# Substitutions in a nanobody against an MxaD family protein

The target is an MxaD family protein from Piscirickettsiaceae: MKATVSVELSLPHSLETIWALVGPFETMQTWFPGIIDIRIEGTGIGTIRHLTMSDGAIFSDQLTQQSNHQYSYTIVAGEVPFENYLGTVSVIGDNGSSLLKYHATIDVSEENHEPSVAFLSELYTNAFGNVKGMLAKT

The starting nanobody, numbered sequentially along its chain: QVQLVESGGGLVQPGGSLRLSCAASGFTFSDYNMNWYRQVPGQGLEWVTSIKVDGRIYYADSVKGRFTVSRDNPKSTVSLQMNSLKPEDTGVYYCMARLSGNILVKHWGQGTQVTVSS

Folding the sequences together gives this model.
Amino acid sequence: MKATVSVELSLPHSLETIWALVGPFETMQTWFPGIIDIRIEGTGIGTIRHLTMSDGAIFSDQLTQQSNHQYSYTIVAGEVPFENYLGTVSVIGDNGSSLLKYHATIDVSEENHEPSVAFLSELYTNAFGNVKGMLAKT
Amino acid sequence: QVQLVESGGGLVQPGGSLRLSCAASGFTFSDYNMNWYRQVPGQGLEWVTSIKVDGRIYYADSVKGRFTVSRDNPKSTVSLQMNSLKPEDTGVYYCMARLSGNILVKHWGQGTQVTVSS
Repeated sequence: MKATVSVELSLPHSLETIWALVGPFETMQTWFPGIIDIRIEGTGIGTIRHLTMSDGAIFSDQLTQQSNHQYSYTIVAGEVPFENYLGTVSVIGDNGSSLLKYHATIDVSEENHEPSVAFLSELYTNAFGNVKGMLAKT
Repeated sequence: QVQLVESGGGLVQPGGSLRLSCAASGFTFSDYNMNWYRQVPGQGLEWVTSIKVDGRIYYADSVKGRFTVSRDNPKSTVSLQMNSLKPEDTGVYYCMARLSGNILVKHWGQGTQVTVSS
């Protein structure tokens, strides 16, 4: 079955300030908590980032789309019980504040649907909490 | 019934050593990545180390060079050798088993107390 996960956070910072932190595909470890190792393979569209997480989980993400304030990627290798993951990170600016977004779609079994949605939702929420904390120190 | 039982905790002076052990039962141990976490007083749960089913090992920066993780699949045990212990290593140490191929399947032990104090 198909599932969608979306997490949004409004931040009192400019689009450029937020995007400088979250926008580079190759330096995700600077803002996404729990990445203990990262290895980059390639450049531009098709770049793969090989992530090792603090619990020992490994993901290999491949960049599939990139624009000024948005990128999308797939998971090409990982210990996940879902398939056809498409994740998108984006920032939309507004006067005086900006909206940081994490959106994902997956194909998953009925059995793993709720646990997978909860896992991704918590992961993105924790990451955006860390971004908020980092930017509040500036 | 799935069970993880930690042992080997205790009181030790700064600069001392301890060896923790975690005995597993109720699941196929060799299919699981094994992890150590600690609950440090006044802080949240902190990841310490992982040993993968393929033998790859990862350490938190705070313990690199001082701690060594190992596993014994025939005995269904994971061990943590802790050397050059510091007061900041004080906490409750938990082992955690995570199924290789499905990050959502995990089992926790009950924890063992480690206290580093003079």

All structures and outcomes here are computed rather than measured, so real binding may differ.

1. What does p.Gly101Lys + p.Leu104Thr do in the binder's CDR3? The variant is predicted to bind far more tightly than the starting design and becomes the reference, on which later variants are built and judged. The start has no reliable placement on the target, whereas Thr104 now rests against target Pro81, Pro115 and Phe119, and Lys101 grazes target Glu79 and Val80. Threonine's methyl group may suit that nonpolar patch, but neither substitution can be credited alone.

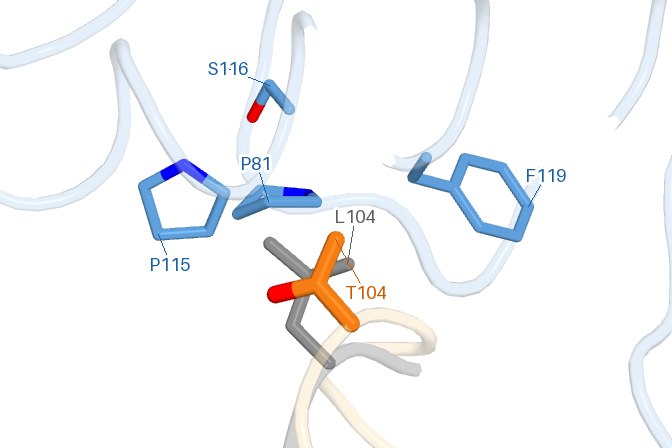
Binder p.Leu104Thr beside target Pro81, Pro115 and Phe119, with the old side chain gray, the new one orange and target residues blue. Dashes in these pictures mark polar contacts in a single prediction; the text goes by what most predictions agree on, which may be fewer bonds.

2. How does p.Lys52Leu + p.Ser100Ala + p.Ile103Tyr fare, across CDR2 and CDR3? Predicted to bind far more tightly, it becomes the reference. Tyr103 keeps isoleucine's contacts with target Ala57, Phe59 and Phe119 and its backbone hydrogen bond to Glu79. It trades target Val80 for packing against Gly78 and Glu79, and adds a hydrogen bond to the Ile58 backbone. Leu52 rests on target Gly56, giving up lysine's hydrogen bond there, its Ile58 contact and its Glu79 salt bridge. Ala100, like serine, only brushes target Glu79. Elsewhere, binder Lys106 gains a salt bridge to target Glu122, while binder Trp47 and Asn102 lose hydrogen bonds. Tyrosine's ring and hydroxyl may help offset the losses, though all three substitutions share the credit.

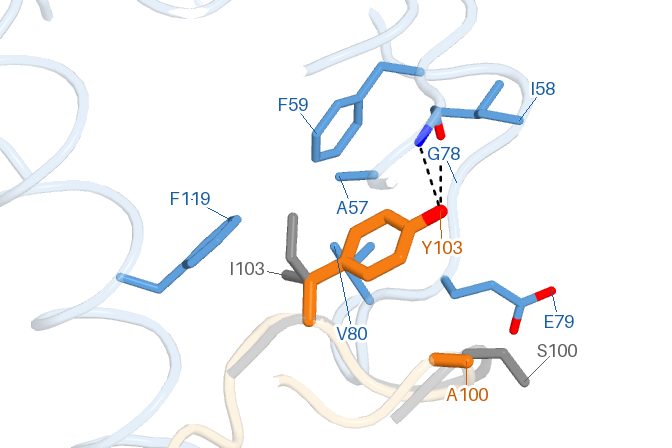
Binder p.Ile103Tyr + p.Ser100Ala with target Ala57, Ile58, Phe59, Glu79 and Phe119.

3. What follows from p.Tyr58Ser + p.Tyr103Glu? This variant is predicted to bind far more weakly, so the reference stays. There, Tyr58 in CDR2 lies against target Ile36 and Thr52; with both rings gone, no dependable complex emerges. Serine probably covers too little surface, and glutamate would bring a like charge near target Glu79.

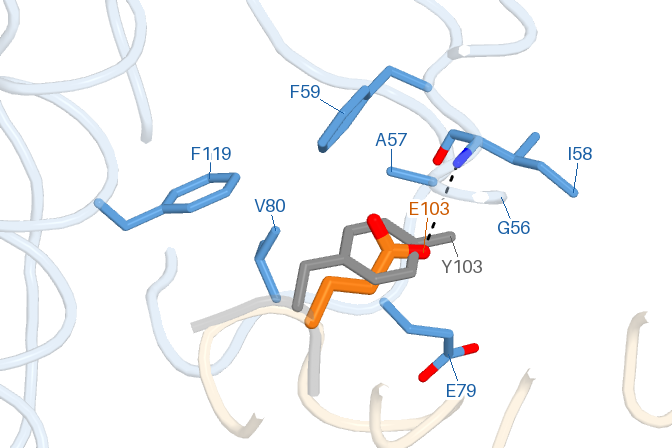
Binder p.Tyr103Glu with target Ala57, Phe59, Glu79 and Phe119.

4. Does p.Leu52Ile in CDR2 make a difference? Predicted binding is about the same, and the reference keeps leucine. Both side chains sit against target Gly56, suggesting that this contact tolerates either branching pattern in a nonpolar residue of this size.

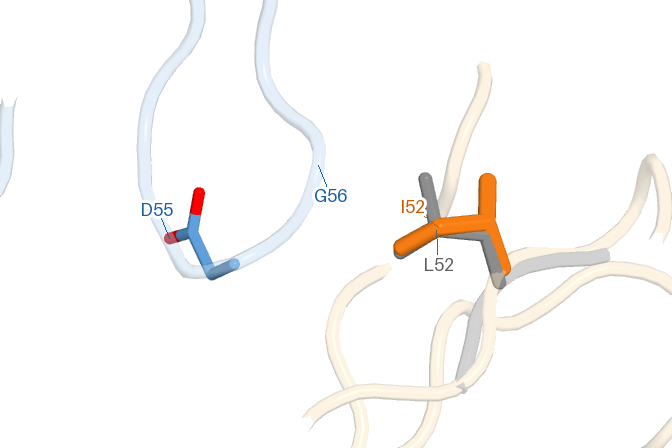
Binder p.Leu52Ile beside target Asp55 and Gly56.

5. What happens with p.Asn102Lys + p.Tyr103Leu + p.Lys106Leu in CDR3? The nanobody is predicted to bind much more weakly, and the set is dropped. Its position on the target becomes uncertain. Leucine can supply neither Tyr103's hydroxyl nor the charge that pairs Lys106 with target Glu122, and lysine may fit poorly where Asn102 meets target Pro81. Any of these could contribute.

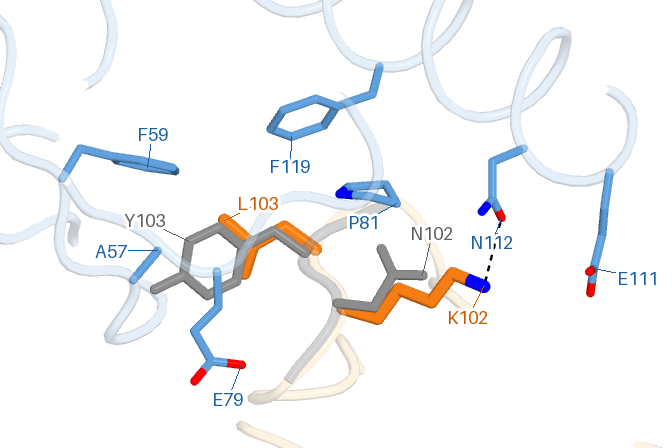
Binder p.Tyr103Leu + p.Asn102Lys with target Phe59, Glu79, Pro81 and Phe119.

6. How does p.Asn102Leu + p.Tyr103Met compare? It is predicted to bind far more weakly than the reference. Even with binder Lys106 retained, there is no convincing binding arrangement. Flexible methionine may be a poor replacement for a flat ring beside target Phe59 and Phe119, although leucine near target Pro81 could also be responsible.

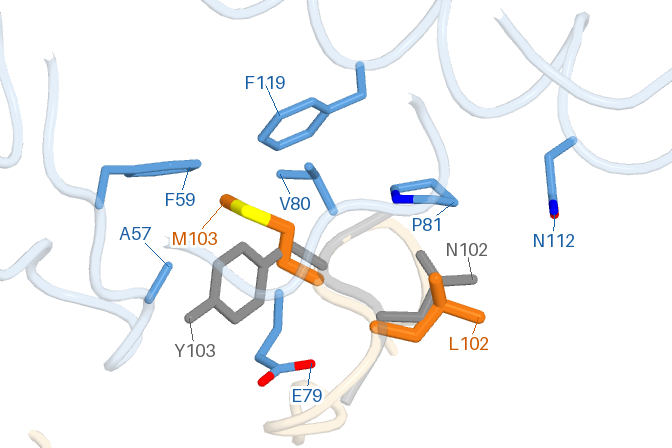
Binder p.Tyr103Met + p.Asn102Leu with target Phe59, Pro81, Asn112 and Phe119.

7. What is the effect of p.Asn33Asp + p.Asn35Asp in CDR1? Much weaker binding is predicted. In the reference, Asn33 skims target Asp55 and Gly56, and Asn35 lies against that same aspartate. The variant cannot be placed reliably. Since aspartate is nearly the shape of asparagine, repulsion from target Asp55 is a likely cause.

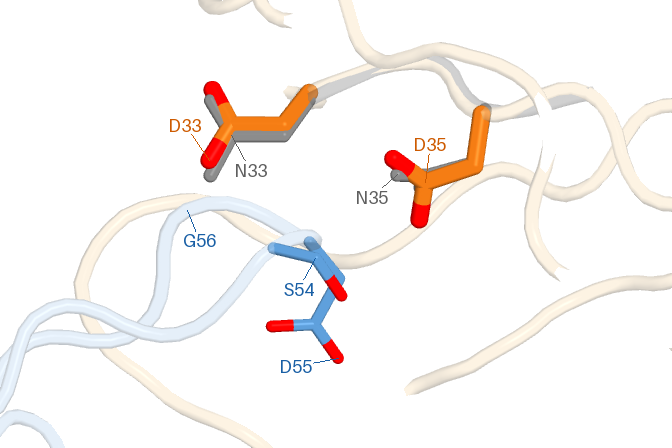
Binder p.Asn33Asp + p.Asn35Asp, overlaid on the reference pose, near target Ser54, Asp55 and Gly56.

8. What does p.Ser50Ile do in CDR2? With this substitution alone, the nanobody is predicted to bind far more weakly. Serine's hydrogen bond to the target Ser54 backbone gives way to isoleucine pressing on Asp55, and binder Leu52 loses its contact with target Gly56. Binder Trp47 and Arg98 gain hydrogen bonds to the target backbone at Ser54 and Asp55, respectively, apparently without compensating. A bulky nonpolar group seems ill suited to this polar loop.

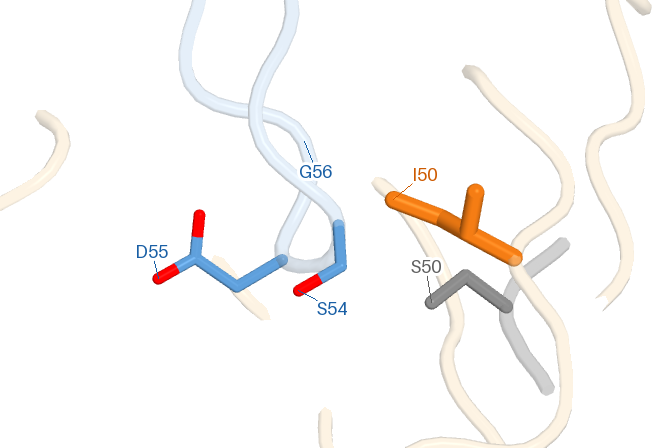
Binder p.Ser50Ile beside target Ser54, Asp55 and Gly56.

9. Where does p.Leu52Tyr + p.Arg98Ser + p.Tyr103Gly lead? The result is predicted to bind far more weakly, and its contacts are unresolved. In CDR3, serine cannot reproduce Arg98's salt bridge with target Asp55, and glycine removes the whole Tyr103 side chain. A larger residue also replaces Leu52 next to target Gly56. These effects cannot be separated.

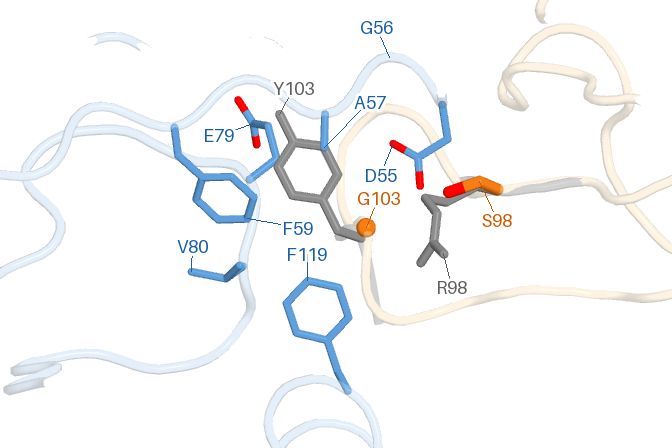
Binder p.Tyr103Gly + p.Arg98Ser, overlaid on the reference pose, with target Asp55, Phe59, Glu79 and Phe119.

10. What about p.Tyr103Phe on its own? It is predicted to bind far more weakly, with no trustworthy fit to the target. Phenylalanine keeps the ring and lacks only the hydroxyl. This suggests that tyrosine's hydrogen bond to the target Ile58 backbone matters greatly, and that aromatic packing alone is insufficient.

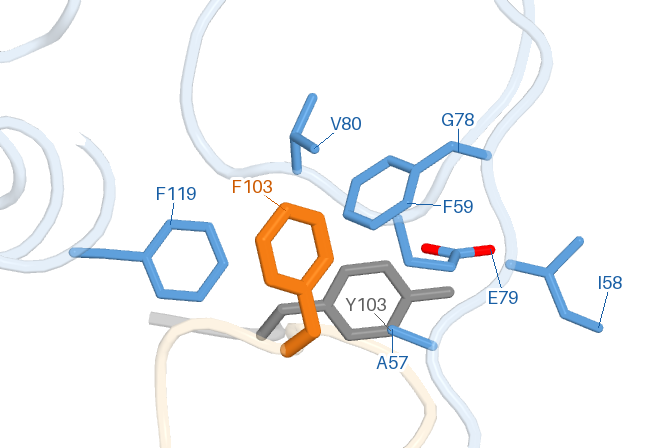
Binder p.Tyr103Phe with target Ala57, Ile58, Phe59, Glu79 and Phe119.

11. How does the binder respond to p.Asn35Asp + p.Ala100Leu + p.Tyr103Asn? The prediction is for much weaker binding, without a settled orientation. Aspartate may be repelled by target Asp55, leucine adds bulk where alanine just reaches target Glu79, and asparagine lacks tyrosine's ring. Their individual shares are unknown.

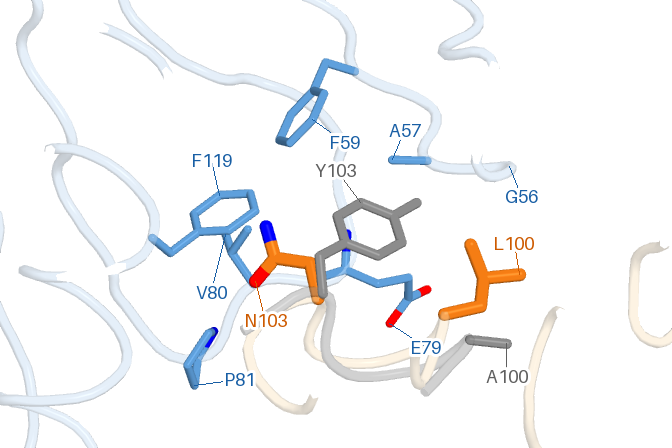
Binder p.Tyr103Asn + p.Ala100Leu, overlaid on the reference pose, with target Phe59, Glu79, Pro81 and Phe119.

12. What does p.Tyr103Asn do by itself? This variant is also predicted to bind far more weakly and has no clear placement, so one substitution suffices for a large loss. Asparagine can form hydrogen bonds, but is probably too short to reach the target Ile58 backbone while covering Phe59 and Phe119.

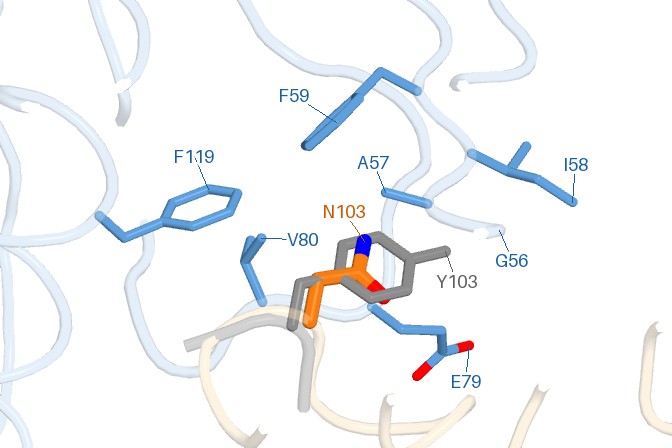
Binder p.Tyr103Asn with target Ile58, Phe59, Glu79 and Phe119.

13. What comes of p.Asn33Trp + p.Asn102Asp, in CDR1 and CDR3? Although Tyr103 remains, the variant is predicted to bind much more weakly. No reliable complex is available to explain why. Tryptophan might crowd target Asp55 and Gly56, which Asn33 only grazes, or a charge might be unwelcome against target Pro81.

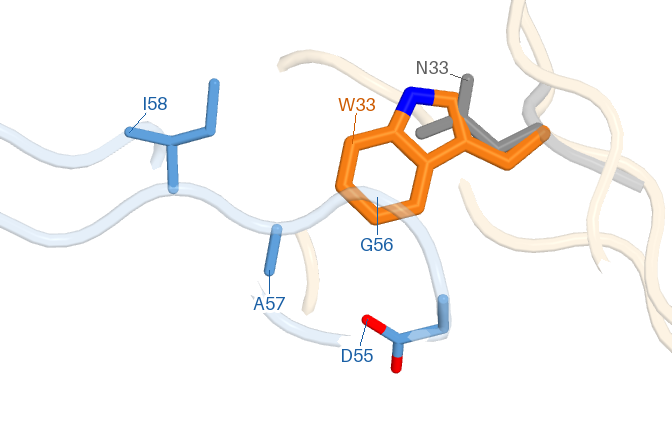
Binder p.Asn33Trp, overlaid on the reference pose, near target Asp55, Gly56, Ala57 and Ile58.

14. How does p.Ser50Leu + p.Tyr103Gly turn out? It is predicted to bind far more weakly, and its geometry is uncertain. The side chains that hydrogen-bond to the target backbone at Ser54 and Ile58 are both replaced. Earlier single substitutions at these binder positions suggest that either loss could be costly.

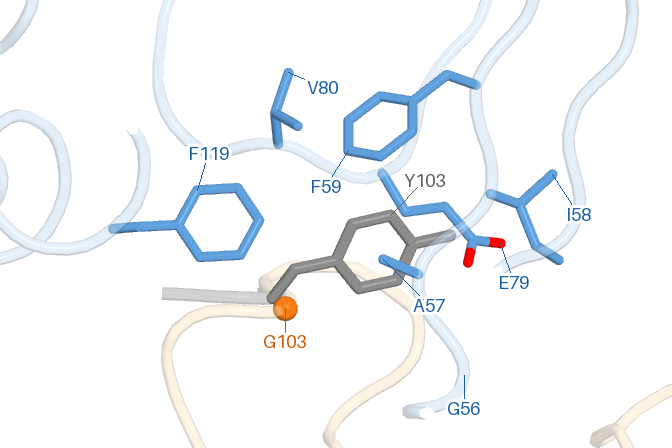
Binder p.Tyr103Gly with target Ala57, Ile58, Phe59, Glu79 and Phe119.

15. What is the effect of p.Asn35Thr in CDR1? The variant is predicted to bind more tightly and becomes the reference. Asparagine lies against target Asp55, whereas threonine makes only glancing contact. The shorter side chain may leave that aspartate more room beside binder Arg98, but the contacts alone do not explain the gain.

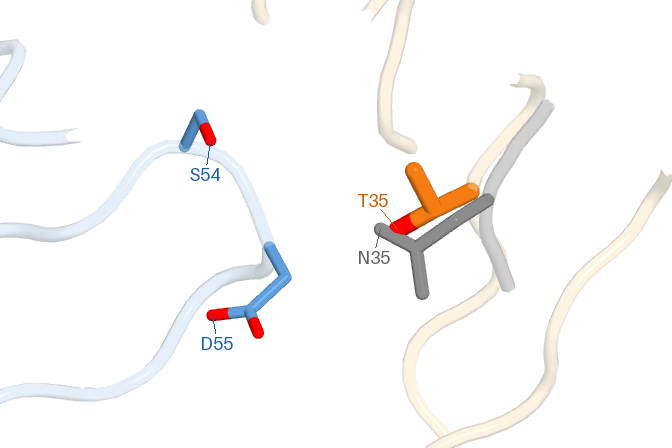
Binder p.Asn35Thr beside target Ser54 and Asp55.

16. What happens with p.Ser50Arg + p.Arg98Gln + p.Tyr103Phe? Compared with the new reference, it is predicted to bind far more weakly and is not kept. No credible arrangement is found. Arginine may crowd the site where Ser50 bonds to target Ser54, glutamine cannot form a salt bridge with target Asp55, and phenylalanine repeats a substitution already unfavorable alone.

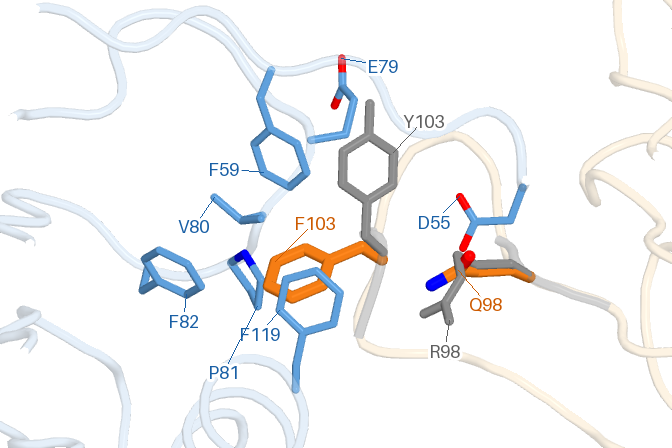
Binder p.Tyr103Phe + p.Arg98Gln, overlaid on the reference pose, with target Asp55, Phe59, Glu79 and Phe119.

The best design overall is variant 15, carrying p.Asn35Thr + p.Lys52Leu + p.Ser100Ala + p.Gly101Lys + p.Ile103Tyr + p.Leu104Thr. It has a confidently modelled interface and is predicted to bind far more tightly than the start: QVQLVESGGGLVQPGGSLRLSCAASGFTFSDYNMTWYRQVPGQGLEWVTSILVDGRIYYADSVKGRFTVSRDNPKSTVSLQMNSLKPEDTGVYYCMARLAKNYTVKHWGQGTQVTVSS

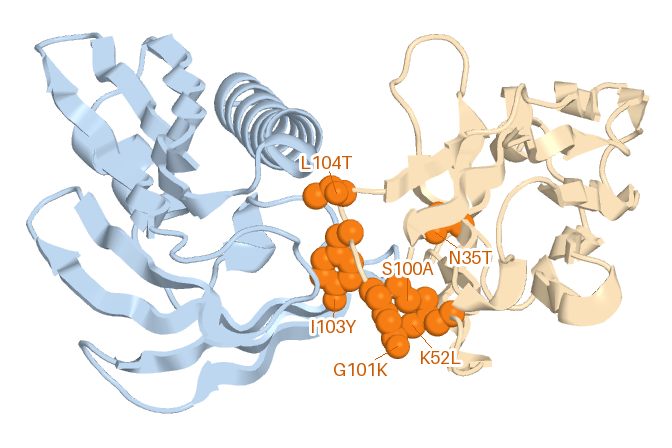
The whole final complex, with the target pale blue, the binder pale orange and side chains that differ from the start as orange spheres.

Against this target, the predictions favor tyrosine at binder position 103, with its ring against target Ala57, Phe59 and Phe119 and hydrogen bonds to the Ile58 and Glu79 backbones. Beside it, the favored design has compact Asn102 and Thr104 on target Pro81, and positive Arg98 and Lys106 paired with target Asp55 and Glu122, although none of these binder positions is tested alone.

Along the target loop from Ser54 to Gly56, the predictions favor a small hydrogen-bonding serine at binder position 50, threonine at 35, and either leucine or isoleucine at 52. The binder's aromatic Tyr58 and framework Trp47 cover target Ile36. The predictions argue against replacing binder Tyr103, even with phenylalanine, and against bulk at position 50. On the evidence of combined substitutions, they also disfavor acidic side chains facing target Asp55.